Biochemist: Which surface of the target does this minibinder cover?

Structural biologist: The target is a Penicillium protein containing a peptidase M16 middle/third domain, and the binder lies along an exposed strand edge and the helices beside it. All structures and binding effects here are model predictions, so experiments might disagree.

Biochemist: The target sequence is: MNDLRNSLCTYPDWGYVIYRTTYSAESDTLFPDAIRFIEACIKRAFFQENKEDPTNEPNKIWAKHRSTIAQDPAQFNGASLEAIRAHFEAWVNDQGLRDDWTKWRMCMIIDEESLQTLKGTSVEALENERSENSDDELRYVKVLEAFPQTDQW

The 91-residue binder starts as: RRWRLRYPTARLYLNDNGSLSLAAVAILEDDDGNVVPHLPLTISVPPPPDGTIDFRYRIDGDRLTVTAYLVDDDDEVVLAENEYDPTRYRR

Predicted structure:
């Protein structure tokens, strides 16, 4: 909370950059629902982490959440993880954000593999706090760290 | 012998109870290309930016220790730690 509040004194919003690297016809159908589900999970985790704060500050901070969706079939379809990392690092550097962005040094990648794990998810079920036995389905997105930590020898 | 820490990818799991779990796979590679291909760390993380997560490693003889920290207001909180035997990859 404190780091996000401090960042929002300088920057107008917060959130992940999300790269889409799959562009099949099926992915066109699945991708919007996947984004809605991901954002719902982030929202739930954010408010769960801040449930002890009795003020309106968590609501004000959440209102500034903005996902940035990087979609470009010509550039990103099937792109390697290294190509995406390079693109994200360049984007951060071009905005002069490297030192100020260090607290949000990760981007998300939705490729075909990860998109398939999000098939059939329900924002409604999540928001209703539906209790269910673990179904052993592992839902995930891929995450890349930009500017990896320096090696130690 | 020098070692380099690399993070080819991590997974952010979207758990059924609405929580988020970060599973990182780190690669430790030496100058000869020998690798430790698997350093799994599982961390429940809030959405950013509740703090900065750092990965640090230390090699002490036959042990590689990889530690994930949450850095908040100059305090470091250990989130996860694993030990590996880096010598298992010399052959």
């Amino acid at each position: 909370m404190n780091d996000l509040r401090n960042s929002l004194c300088t920057y107008p919003d917060w959130g992940y950059v999300i790269y889409r690297t799959t562009y099949s016809a099926e992915s066109d159908t699945l991708f919007p629902d996947a984004i809605r589900f991901i954002e719902a999970c982030i929202k739930r985790a954010f408010f769960q982490e801040n449930k002890e704060d009795p003020t309106n500050e968590p609501n004000k901070i959440w209102a500034k959440h903005r996902s940035t969706i990087a979609q470009d079939p010509a550039q990103f379809n099937g792109a390697s993880l290294e190509a995406i990392r390079a693109h994200f690092e360049a984007w951060v550097n071009d905005q002069g954000l490297r030192d100020d962005w260090t607290k949000w040094r990760m981007c998300m990648i939705i490729d075909e593999e990860s998109l398939q794990t999000l098939k059939g998810t329900s924002v409604e079920a999540l928001e209703n706090e539906r209790s269910e036995n673990s179904d052993d389905e592992l839902r995930y997105v891929k995450v890349l760290e930009a500017f990896p930590q320096t090696d130690q020898w | 012998r020098r070692w380099r820490l690399r993070y080819p990818t991590a997974r952010l799991y979207l758990n059924d109870n609405g929580s988020l779990s970060l599973a990182a796979v780190a690669i430790l590679e030496d100058d000869d290309g020998n690798v430790v291909p698997h350093l799994p760390l599982t961390i429940s993380v809030p959405p950013p930016p509740d703090g900065t997560i750092d990965f640090r490693y230390r090699i002490d003889g036959d042990r590689l220790t990889v530690t994930a920290y949450l850095v908040d207001d100059d305090d470091e909180v250990v989130l996860a730690e694993n030990e590996y035997d880096p010598t298992r990859y010399r052959r």

Binder Glu29, in strand 2, grazes target Trp153. What's the verdict on p.Glu29Lys?

Structural biologist: Unfavorable: weaker predicted binding, so the starting design remains the parent sequence. The variant has no reliable docked position. Charge reversal may matter, but such a faint contact doesn't explain the result.

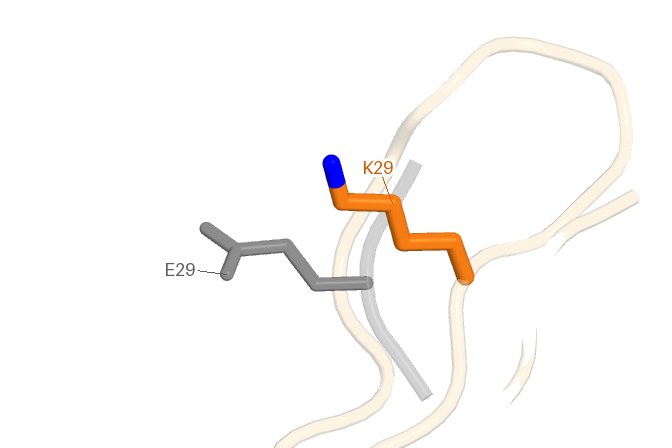
The p.Glu29Lys site, with old side chain gray and new orange; target residues, blue in these close-ups, are too distant to appear. Only one of the repeated predictions is pictured each time, with dashes for its possible hydrogen bonds; the text goes by what most predictions agree on, which may be fewer bonds.

Biochemist: Binder Leu12, in strand 1, pairs backbones with target Val141 and rests against it. How would you categorise p.Leu12Gly?

Structural biologist: Strongly affinity-reducing in the prediction, and it is dropped. No convincing pose emerges. Glycine removes the hydrophobic side chain and probably loosens the strand that must pair with the target.

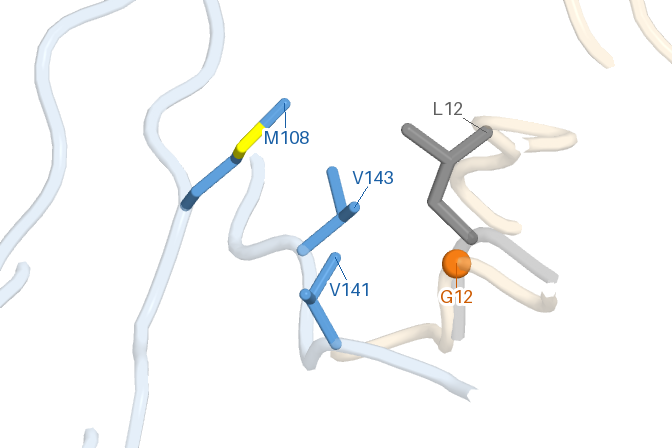
p.Leu12Gly beside target Met108, Val141 and Val143.

Biochemist: Binder Pro49, in a loop, leans on target Leu4 and Trp14. Is binding enhanced by p.Pro49Ala?

Structural biologist: Yes, it is predicted to be enhanced, and this becomes the parent sequence. Ala49 keeps only the Trp14 contact, while binder Pro8 gains target Pro148. Removing the rigid ring may let the loop settle better.

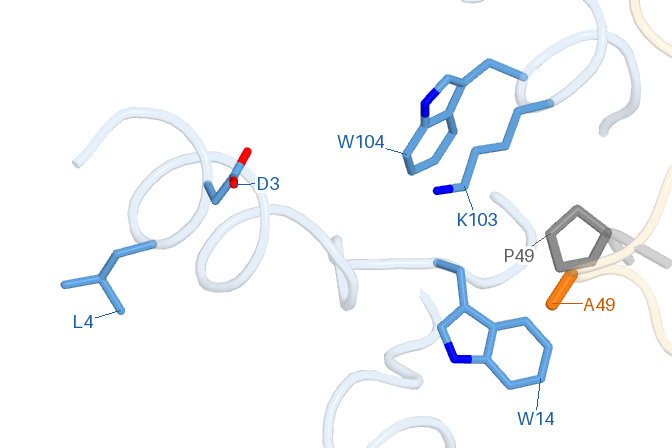
p.Pro49Ala among target Asp3, Leu4, Trp14, Lys103 and Trp104.

Biochemist: Binder Asp16, in a loop, touches target Asn133 and forms a salt bridge with Arg139. Does binding get worse or better with p.Asp16Ser?

Structural biologist: Most likely neither, by the prediction, so the parent sequence stands. Ser16 hydrogen-bonds to target Asp136, and binder Tyr13 and Asn15 gain nearby contacts, which perhaps offset the lost salt bridge.

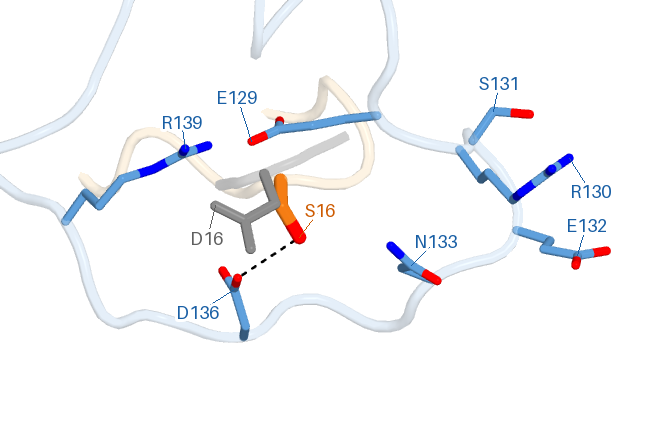
p.Asp16Ser near target Asn133, Asp136 and Arg139.

Biochemist: Binder Arg6, in strand 1, has no lasting target contact. What's the verdict on p.Arg6Lys?

Structural biologist: Favorable: stronger predicted binding, and it joins the parent sequence. Lys6 makes no lasting contact either, so the effect looks indirect. Some strand 1 contacts go, but binder Tyr7 reaches target Leu81 and binder Thr9 hydrogen-bonds to the target's Val143 backbone.

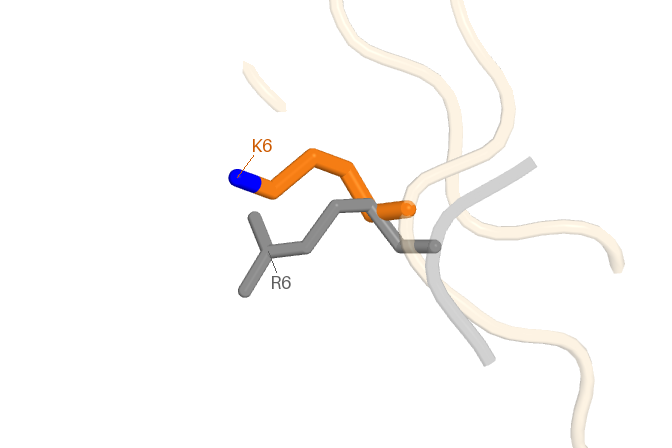
p.Arg6Lys, with no target residue near enough to draw.

Biochemist: Binder Ala10, in strand 1, touches and pairs with target Val143. In the binder's loops, Pro46 meets target Glu49 and Asp73 brushes target Thr102. Which category fits p.Ala10Gln/p.Pro46Arg/p.Asp73Gly?

Structural biologist: Affinity-enhancing, as modelled, and the parent sequence takes all three. Gln10 keeps the pairing and adds a hydrogen bond to the target's Glu145 backbone, Arg46 forms a salt bridge with target Glu49, and Gly73 makes no stable contact. Binder Pro47 and Pro48 also gain target Ile42 and Phe46, respectively. The new polar bonds plausibly help, but no substitution can be credited alone.

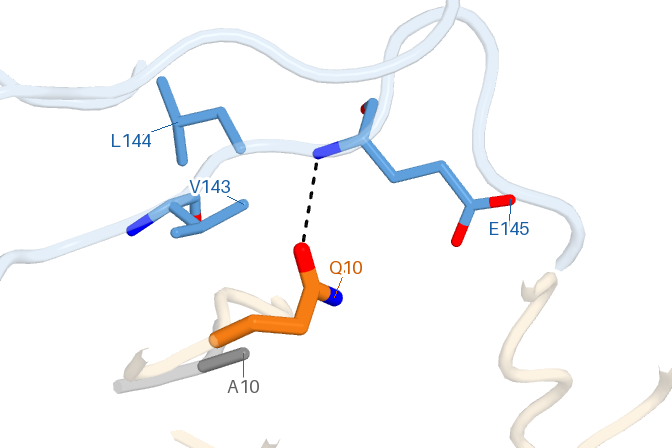
p.Ala10Gln beside target Val143, Leu144 and Glu145.

Biochemist: Binder Leu5, in strand 1, just reaches target Thr150. Does p.Leu5Thr enhance binding?

Structural biologist: No, predicted binding is greatly diminished, and we keep leucine. Thr5 skims target Thr150 and Asp151, while binder Tyr7 loses target Leu81 and binder Thr9 and Gln10 lose their hydrogen bonds to the target backbone. Leucine's hydrophobic bulk may help position this strand.

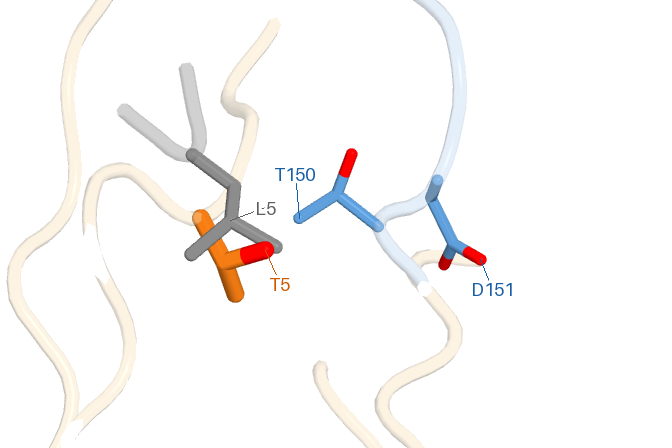
p.Leu5Thr near target Thr150 and Asp151, with the old binder overlaid on the new pose.

Biochemist: In the current parent sequence, Asp16 still forms its salt bridge with target Arg139 but lies near the like-charged target Glu137. Is binding worse or better with p.Asp16Ser here?

Structural biologist: Worse, the prediction suggests, so aspartate stays. Ser16 hydrogen-bonds to target Asp136 and Arg139, but the same Tyr7, Thr9 and Gln10 contacts disappear. The earlier parent sequence had yet to gain those, which may explain why serine cost nothing then.

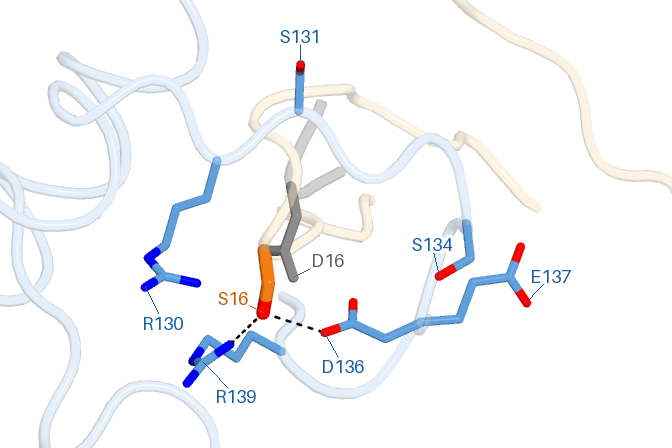
p.Asp16Ser near target Asp136, Glu137 and Arg139.

Biochemist: Binder Phe55, in strand 5, hydrogen-bonds through its backbone to target Glu145. What's the verdict on p.Phe55Leu?

Structural biologist: Unfavorable: much weaker predicted binding, so it is discarded. Leu55 hardly reaches Glu145, and binder Tyr7 leaves target Leu81 and Glu82, despite new hydrophobic contacts elsewhere. Since the lost bond involves the backbone, the phenyl ring probably acts by holding the binder in shape.

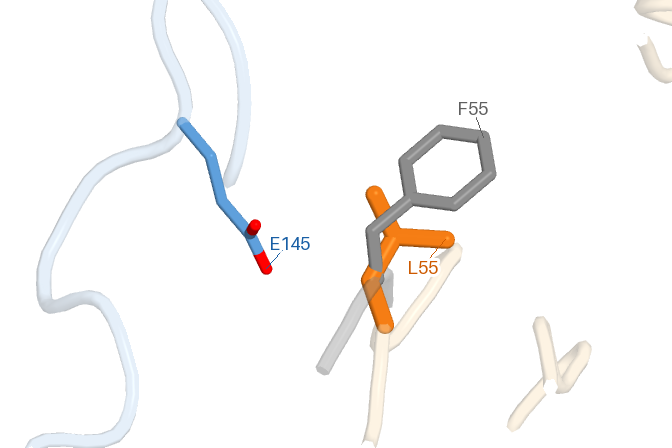
p.Phe55Leu beside target Glu145.

Biochemist: In binder strand 1, Tyr7 lies against target Leu81 and Glu82, and Tyr13 against target Leu138 and Tyr140. Binder loop residue Asn17 grazes target Arg44. How do you classify p.Tyr7Leu/p.Tyr13Phe/p.Asn17Asp?

Structural biologist: Strongly affinity-reducing in the model, and none is kept. The binder shifts and Leu7 merely brushes target Glu145. Phe13 retains its partners and the Asp17 backbone hydrogen-bonds to Arg44. Losing the Tyr7 ring is a plausible cause, though it isn't isolated.

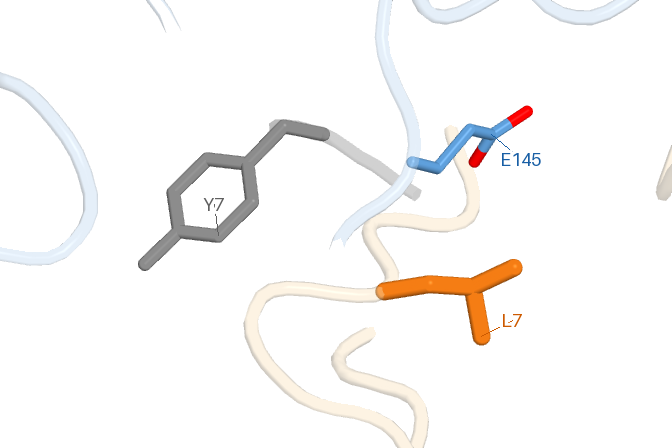
p.Tyr7Leu near target Glu145, with the old binder overlaid on the new pose.

Biochemist: Binder Gly18, in strand 2, lightly touches target Cys41, Arg44 and Ala45. Is binding enhanced by p.Gly18Asp?

Structural biologist: No, it is predicted to be diminished, so glycine remains. Asp18 finds no steady partner, even with Arg44 nearby, and binder Gln10 and Phe55 lose their bonds to target Glu145. Glycine's small size or backbone freedom may suit this spot against the helix.

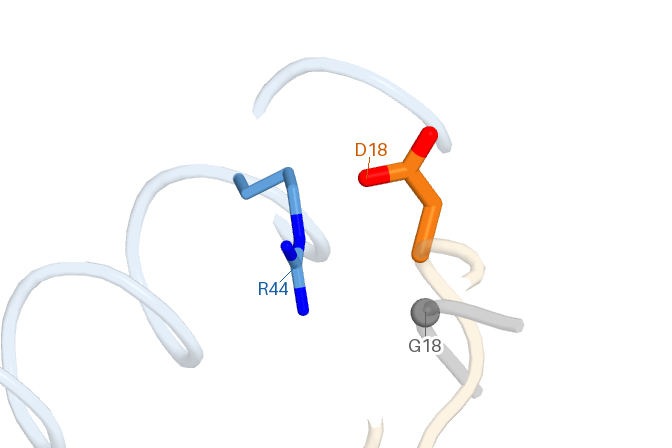
p.Gly18Asp near target Arg44.

Biochemist: Binder Asp54, in strand 5, forms a salt bridge with target Arg105 but sits near the negative target Glu145. Does p.Asp54Ser make binding worse or better?

Structural biologist: Neither, most likely: predicted binding is about the same, and the parent sequence stands. Ser54 hydrogen-bonds to Glu145. Giving up both an attraction and a repulsion may be an even trade.

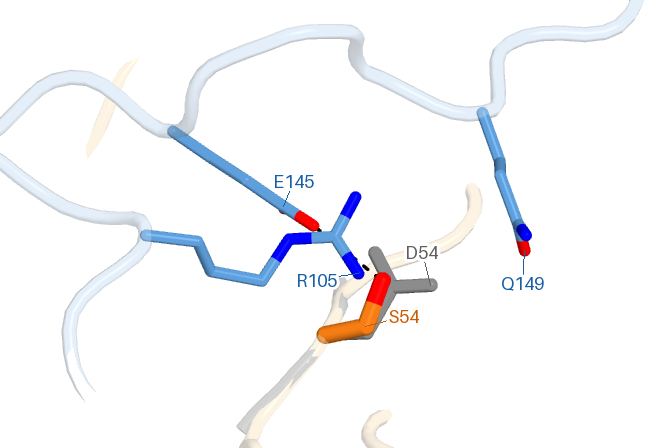
p.Asp54Ser with target Arg105, Glu145 and Gln149.

Biochemist: Besides Gly18 at the target helix, binder strand 2 has Leu22 against target Met106, and binder loop residue Pro48 rests on target Trp14 and Phe46. Your verdict on p.Gly18Asp/p.Leu22Ile/p.Pro48Glu?

Structural biologist: Unfavorable: far weaker computed binding, so none is carried forward. Asp18 touches target Gln48 and Ile22 keeps Met106. Glu48 keeps Phe46 and hydrogen-bonds to target Asn50, but loses Trp14. Asp18 already hurt alone, and a charge on this aromatic patch may add to the cost, though Ile22 could too.

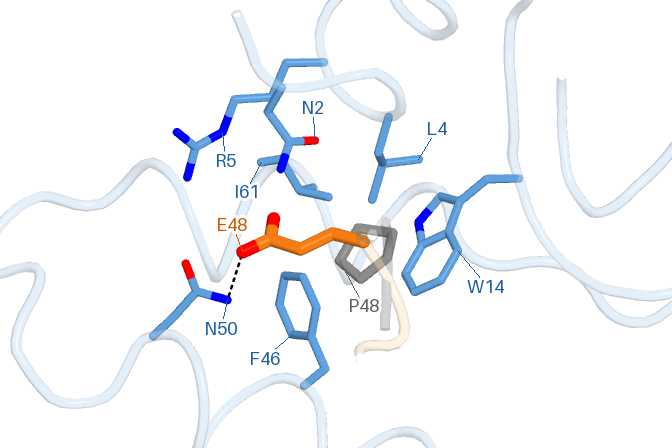
p.Pro48Glu among target residues including Trp14, Phe46 and Asn50.

Biochemist: Binder Leu5 skims target Thr150, binder Tyr7 covers target Leu81 and Glu82, and binder loop residue Asp50 has no stable partner. How would you categorise p.Leu5Thr/p.Tyr7Leu/p.Asp50Ala?

Structural biologist: Affinity-reducing, as predicted, and the parent sequence is unchanged. Thr5 grazes target Gln152, Leu7 meets target Glu82 and Arg85, and Ala50 stays unengaged. Binder Thr9 and Gln10 again lose hydrogen bonds, and binder Tyr57 unpairs from target Gln149. Strand 1 may be poorly seated, but the contacts don't explain why this costs less than p.Leu5Thr alone.

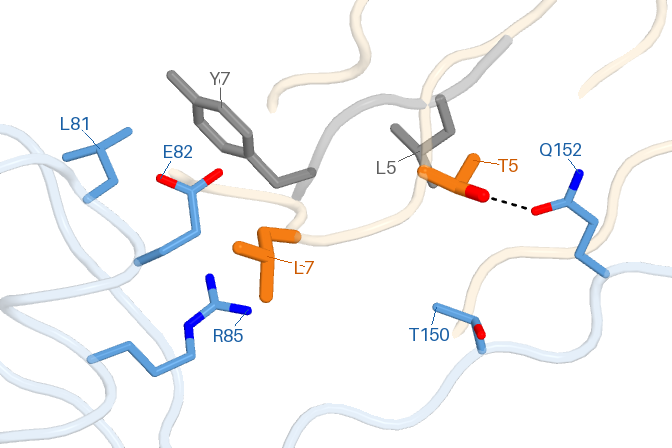
p.Tyr7Leu and p.Leu5Thr with target Leu81, Glu82, Arg85, Thr150 and Gln152.

Biochemist: Back at binder Phe55, whose backbone bonds to target Glu145, does p.Phe55Tyr enhance binding?

Structural biologist: No, modelled binding is sharply diminished, and phenylalanine stays. The pose moves, Tyr55 has no persistent target contact, and binder Tyr7 loses target Leu81 and Glu82. With leucine also disfavored, the position seems to need a ring of this shape without a hydroxyl.

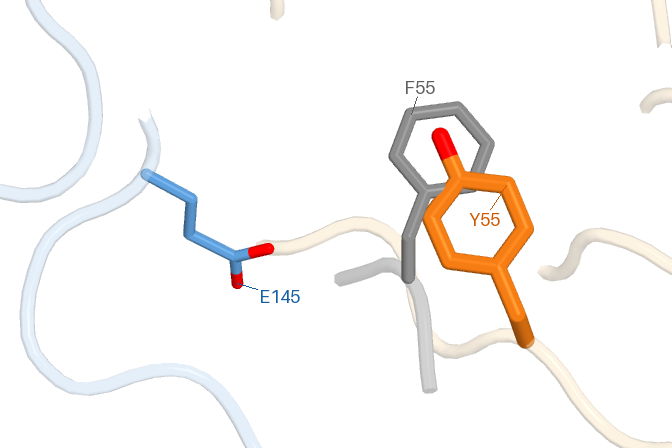
p.Phe55Tyr near target Glu145.

Biochemist: Binder Tyr57, in strand 5, pairs backbones with target Gln149 and Asp151. Is binding worse or better with p.Tyr57Leu?

Structural biologist: Much worse, the prediction says, and it is set aside. The variant cannot be placed with confidence. Leucine can make the same backbone bonds, so the aromatic side chain presumably supports the strand that presents them.

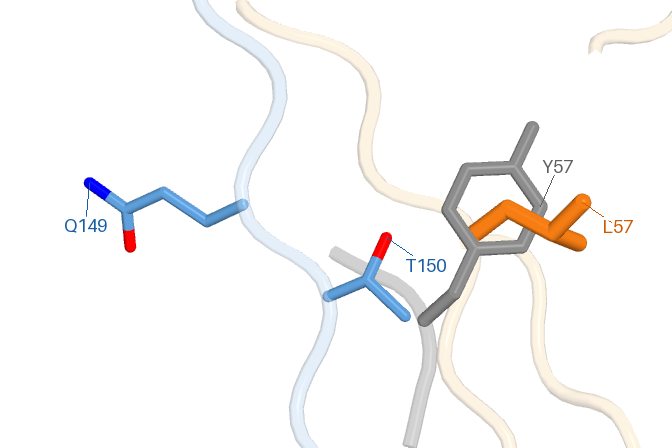
p.Tyr57Leu near target Gln149 and Thr150, with the variant overlaid on the earlier design's pose.

Biochemist: Which design comes out best overall?

Structural biologist: The one carrying p.Arg6Lys/p.Ala10Gln/p.Pro46Arg/p.Pro49Ala/p.Asp73Gly. It is predicted to bind far better than the start, with a confidently modelled interface.

Its sequence is: RRWRLKYPTQRLYLNDNGSLSLAAVAILEDDDGNVVPHLPLTISVRPPADGTIDFRYRIDGDRLTVTAYLVDGDDEVVLAENEYDPTRYRR

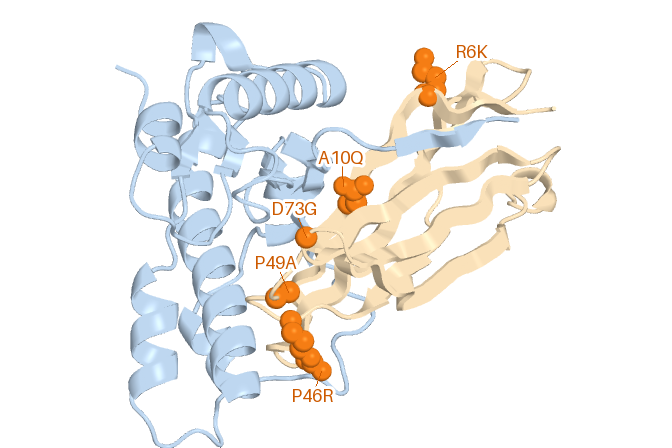
The final complex, with target pale blue, binder pale orange and side chains differing from the start as orange spheres.

Biochemist: What does this target want from a binder?

Structural biologist: The predictions favor backbone pairing along two stretches: binder Gln10, Leu12 and Leu14 with target Val143, Val141 and Arg139, and binder Tyr57 and Ile59 with target Gln149 to Trp153. Hydrogen bonds from binder Thr9 and Gln10 to the target backbone reinforce this, and often vanish in poorer variants.

Around that pairing, the favored design sets hydrophobic side chains on the target's helices: Tyr7 on target Leu81, Leu14 on target Phe37, Ile38 and Cys41, and Pro47 and Pro48 on target Phe46 and nearby Trp14. Binder Arg11, Asp16 and Arg46 complement target Glu113, Arg139 and Glu49, respectively, although these pairs aren't equally tested, and binder position 54 accepts aspartate or serine.

The predictions also favor lysine at binder position 6, alanine at 49, leucine at 5 and 12, glycine at 18, phenylalanine at 55 and tyrosine at 57. They argue against trimming the side chains that seem to support the pairing strands, adding a hydroxyl at 55, placing aspartate at 18 or reversing the charge at 29.